The target was an OTU domain-containing protein from Endopterygota: MKREVLKIQGLLVPHHVVPIKGDGSCLFRALSFLIFNSQKQAPLVRRQIVQLVASDWHSFGILSHDANGDNYRSSADYLEEMSQPYCYGGYCELKAAARIYNYRFEVFRSGELYADAGNHGRAVRRLRFTRDLSCGHFDAYVPA

The starting antibody Fv had these heavy (HC) and light (LC) variable domains: VH: QVQLVQSGAELKKPGSSVKVSCKASGYNFNKYHMNWVKQAPGQGLEWIGRIFPGTRNTHYNQDFKDKATLTVDKSTNTAYMELSSLRSEDTAVYYCARLDIAGISDWGQGTLVTVSS VL: DIQMTQSPSTLSASVGDRVTITCKASENVYDYLSWYQQKPGKAPKLLIYGADILKTGVPSRFSGSGSGTDFTLTISSLQPDDFATYYCGQIYSKPSTFGQGTKVEVK

Numbering is sequential along each chain, and residues without HC or LC belong to the target. The HC loops lay against helices bearing P43, R47, Q51, A76, L79 and E80. The LC faced a polar patch around K21, D23, S25 and R29, and also reached K40 and P85. All structures and outcomes were predicted by computer, not measured.

The first mutant, LC Y32N with LC I91A, was predicted to bind far less tightly than the starting design. LC Y32 had hydrogen-bonded to D23, S25 and R29 and rested on P85, a span asparagine is probably too short to cover. LC I91 had made no consistent contact. The mutant could not be placed reliably, and neither mutation could be blamed alone.

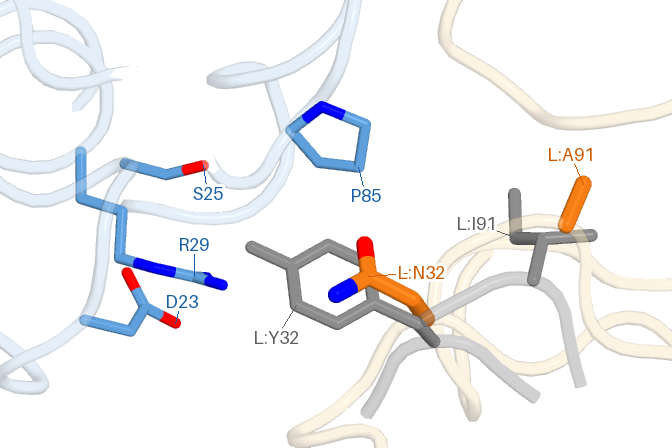
LC Y32N and LC I91A near D23, S25, R29 and P85, with old side chains gray, new ones orange and target residues blue. Each close-up shows one of several predicted models, with close polar atoms joined by dashes; a bond that most other predictions lack is treated as absent in the text.

LC I53T with LC I91Y came out as a large regression in predicted binding. Threonine shortened the side chain lying against K40, while tyrosine added bulk at LC 91. With no dependable model of the complex, the cause stayed open.

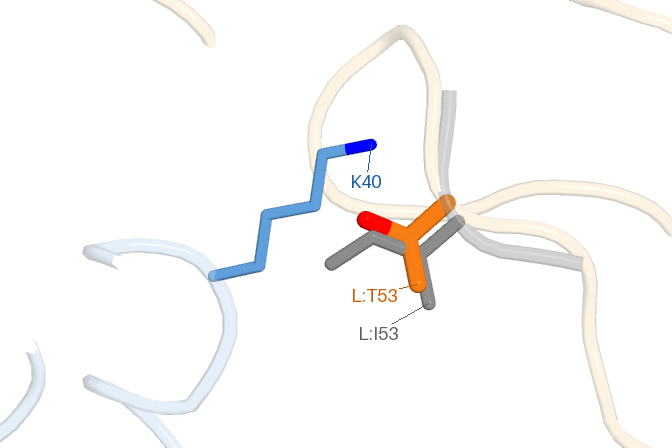
LC I53T beside K40.

The computed verdict on HC K31Y with HC I101Y was beneficial. HC Y31 kept the backbone hydrogen bond to R47 and the contact with L79, and added packing on Q51. HC Y101 held P43 and L44 but gave up R47, and LC Y32 lost its bond to D23. Broad rings may have covered the helices better, though the credit could not be divided. This pair became the current lead.

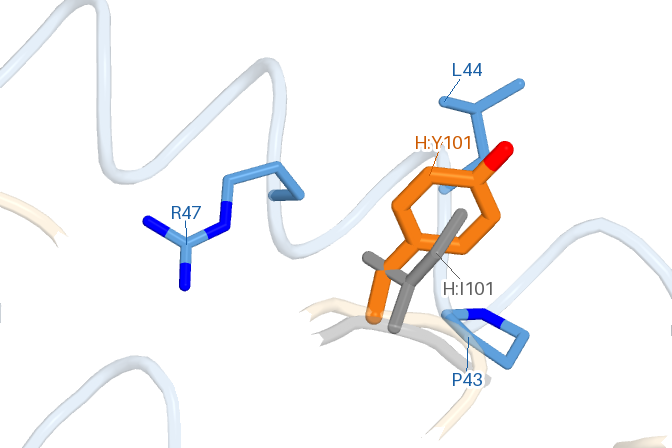
HC I101Y with P43, L44 and R47.

For HC Y101M with LC Y32D, binding was expected to fall steeply. Methionine kept L44 but lost P43, and aspartate retained none of the tyrosine's contacts with S25, R29 and P85. The antibody shifted, also separating HC Y31 from R47 and Q51, and LC I53 from K40.

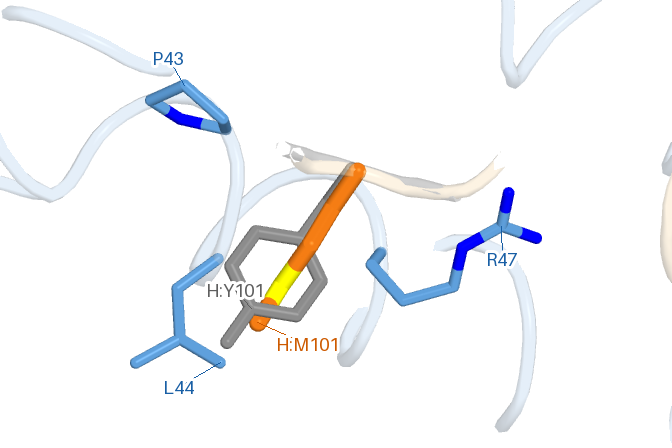
HC Y101M with P43, L44 and R47.

Introducing HC G54I brought a predicted improvement. Glycine had only grazed A76, whereas isoleucine packed against it, plausibly burying more nonpolar surface. Nearby, HC T55 traded packing on D77 for E80. HC Y101 exchanged L44 for R46 and V50, and HC Y31 lost its backbone bond to R47. The mutation joined the current lead.

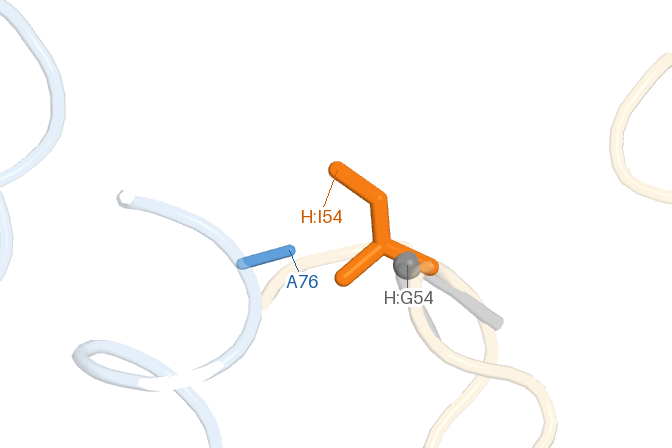
HC G54I beside A76.

The LC S96V mutant was modelled as binding about as tightly as the current lead. Neither serine nor valine consistently reached the target, so the extra hydrophobic surface apparently had nothing to cover. Serine stayed.

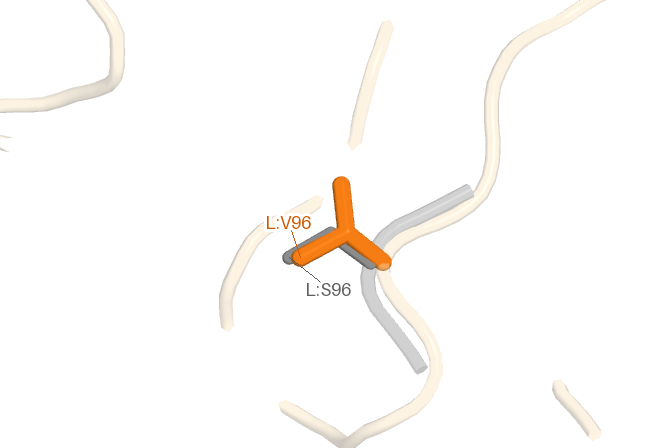
LC S96V, with no target residue close enough to draw.

HC F52D marked a severe step back in predicted binding. Phenylalanine had lain across L79 and E80, and the mutant had no trustworthy binding position. Aspartate probably both removed that packing and set a negative charge against E80.

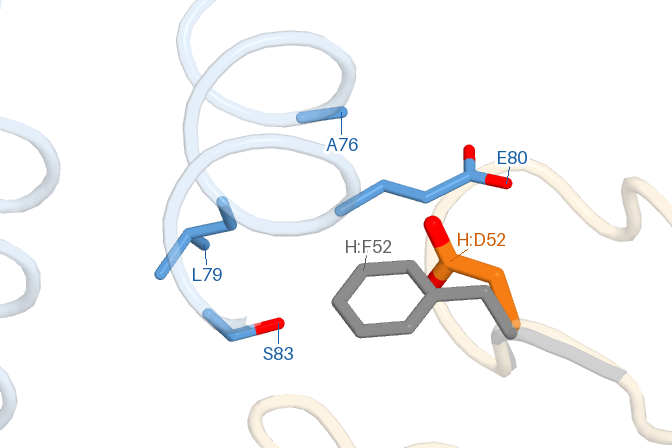
HC F52D laid onto the earlier design's pose, with A76, L79, E80 and S83.

HC Y32D with HC Y101I was computed to be highly detrimental. HC Y32 had hydrogen-bonded to Q51, and HC Y101 had spread over P43, R46, R47, V50 and S83. Both replacements were smaller and may have fallen short of those partners, but the modelled complex was too uncertain to tell.

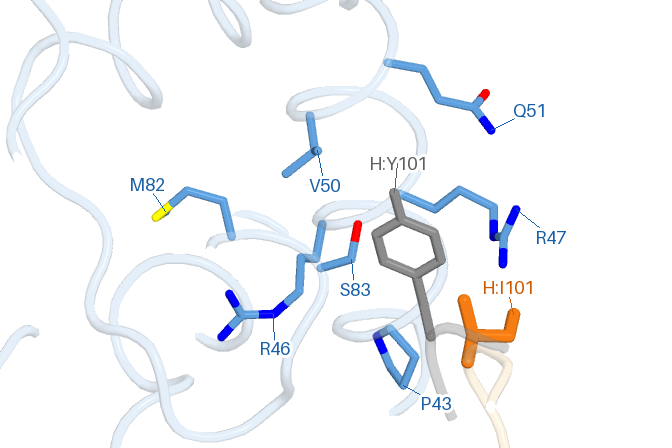
HC Y101I among P43, R46, R47, V50, Q51, M82 and S83.

With HC Y31N and HC H33R, binding was expected to drop sharply. The tyrosine had covered Q51 and L79, and the histidine had leaned on E80. Arginine might seem a natural partner for glutamate, yet no convincing complex emerged. Lost ring packing or crowding by the longer side chain could have been responsible.

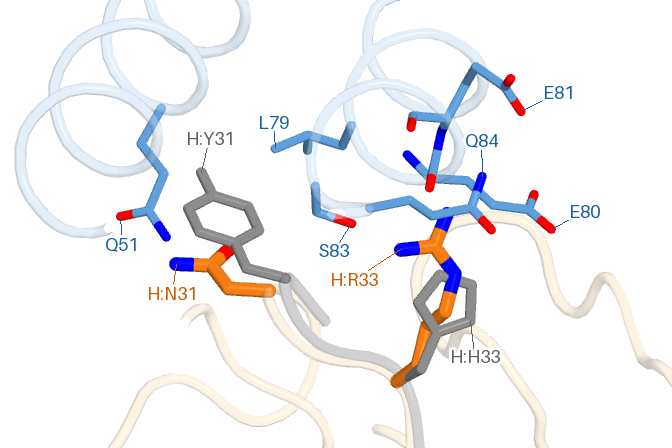
HC Y31N and HC H33R laid onto the earlier design's pose, with Q51, L79, E80, E81, S83 and Q84.

Introducing HC Y31F with LC I91D left predicted binding essentially unchanged. Phenylalanine preserved the packing on Q51 and L79, suggesting that the ring mattered more than its hydroxyl. Aspartate lost the contact LC I91 had by then made with P85, at no evident net cost. Neither mutation was kept.

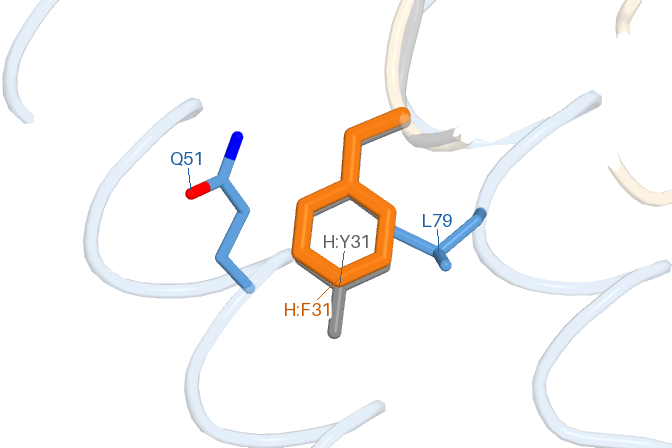
HC Y31F with Q51 and L79.

Taken alone, HC Y101I was predicted to bind far less tightly than the current lead. The tyrosine's broad contact from P43 to S83 was gone, and the antibody could not be positioned with confidence. This mutation was therefore enough to account for the earlier drop with HC Y32D. Isoleucine had been accommodated in the starting design, so its effect seemed to depend on the surrounding mutations.

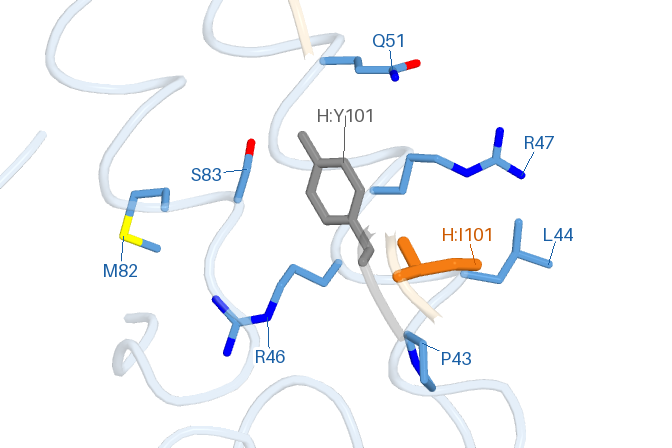
HC Y101I among P43, L44, R46, R47, Q51, M82 and S83.

HC A102V with LC I53T registered as an advance in predicted binding. Valine packed on P43 as alanine had, perhaps more snugly, while threonine only brushed K40. The contacts did not clearly explain the gain. Still, the tolerance of LC I53T here pointed to LC I91Y as the likelier problem in their earlier pairing. Both mutations entered the current lead.

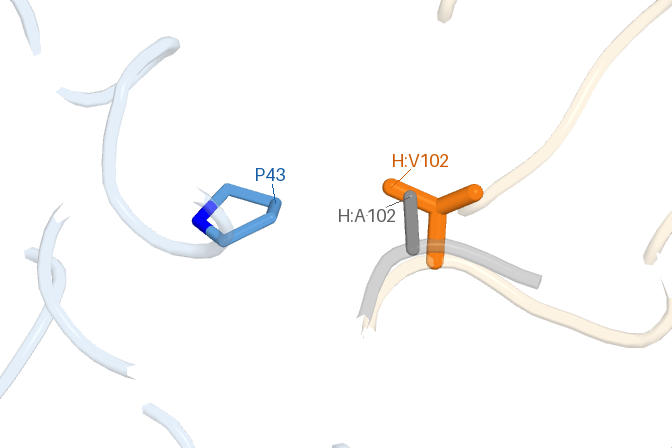
HC A102V beside P43.

The computed verdict on HC H33R with LC Y32F was strongly unfavorable. Arginine kept the E80 packing, reached Q84, and hydrogen-bonded to S83 and the E80 backbone. However, HC R50 lost its bond to Q84, and LC I91 left P85. LC Y32 had been bonding to D23, S25 and the backbone of G24 and S25, and packing on D23, P85 and Y86. Phenylalanine retained only P85. The missing hydroxyl was a plausible cause, although HC H33R may have contributed.

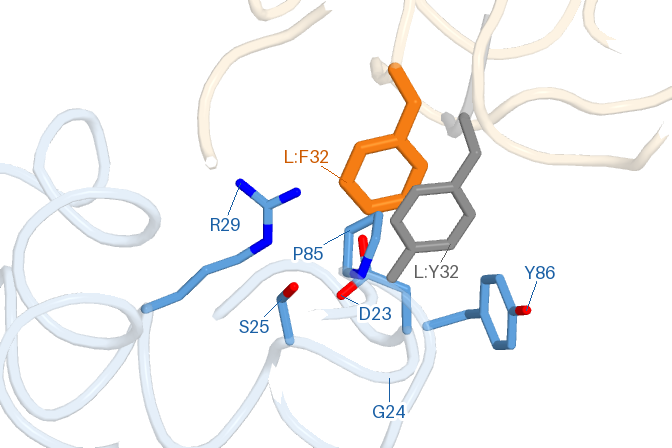
LC Y32F with D23, G24, S25, R29, P85 and Y86.

For LC Y32D with LC Y92F, binding was expected to fall a long way. Aspartate touched only Y86, losing the tyrosine's hydrogen bonds, and its charge may have been repelled by D23. Phenylalanine at LC 92 no longer packed consistently on Y86. Neither was adopted.

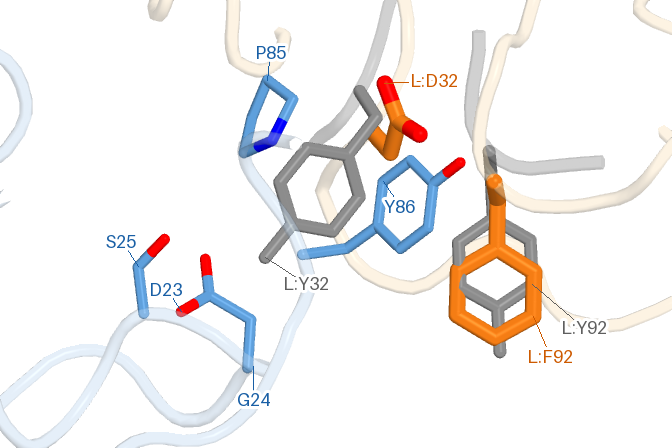
LC Y32D and LC Y92F with D23, G24, S25, P85 and Y86.

The best design carried HC K31Y, G54I, I101Y and A102V with LC I53T, and was predicted to bind far better than the start, through a confidently modelled interface: VH: QVQLVQSGAELKKPGSSVKVSCKASGYNFNYYHMNWVKQAPGQGLEWIGRIFPITRNTHYNQDFKDKATLTVDKSTNTAYMELSSLRSEDTAVYYCARLDYVGISDWGQGTLVTVSS VL: DIQMTQSPSTLSASVGDRVTITCKASENVYDYLSWYQQKPGKAPKLLIYGADTLKTGVPSRFSGSGSGTDFTLTISSLQPDDFATYYCGQIYSKPSTFGQGTKVEVK

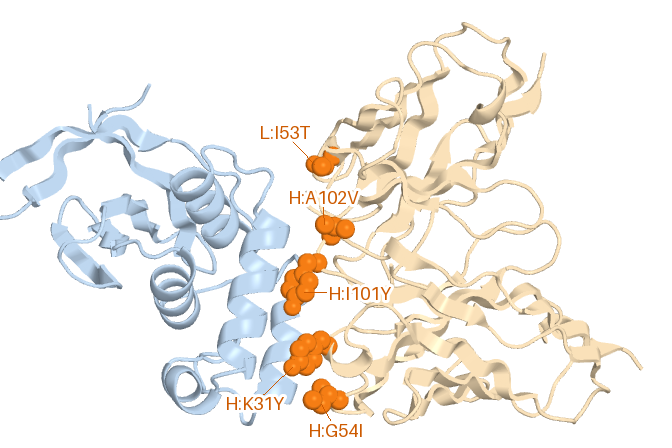
The final complex, with the target pale blue, the binder pale orange and side chains that differ from the start as orange spheres.

On the target's helices, the predictions favored aromatic and nonpolar cover: tyrosine at HC 101 over P43, R46, R47 and S83, phenylalanine at HC 52 over L79 and E80, isoleucine at HC 54 on A76, and a ring at HC 31 on L79. Valine at HC 102 suited P43, though it was never tested alone. Hydrogen bonds surrounded this packing, from HC Y32 to Q51, HC R50 to Q84, and HC T55 and HC N57 to E80.

At the polar patch, they favored tyrosine at LC 32, bonding to D23, G24 and S25 while lying on P85 and Y86, with LC D31 and LC D52 paired to K21. Every mutant replacing LC Y32 or introducing HC H33R fared much worse, although each carried a second mutation. The clearest things to avoid were aspartate at HC 52 and, in the improved interface, a return to isoleucine at HC 101.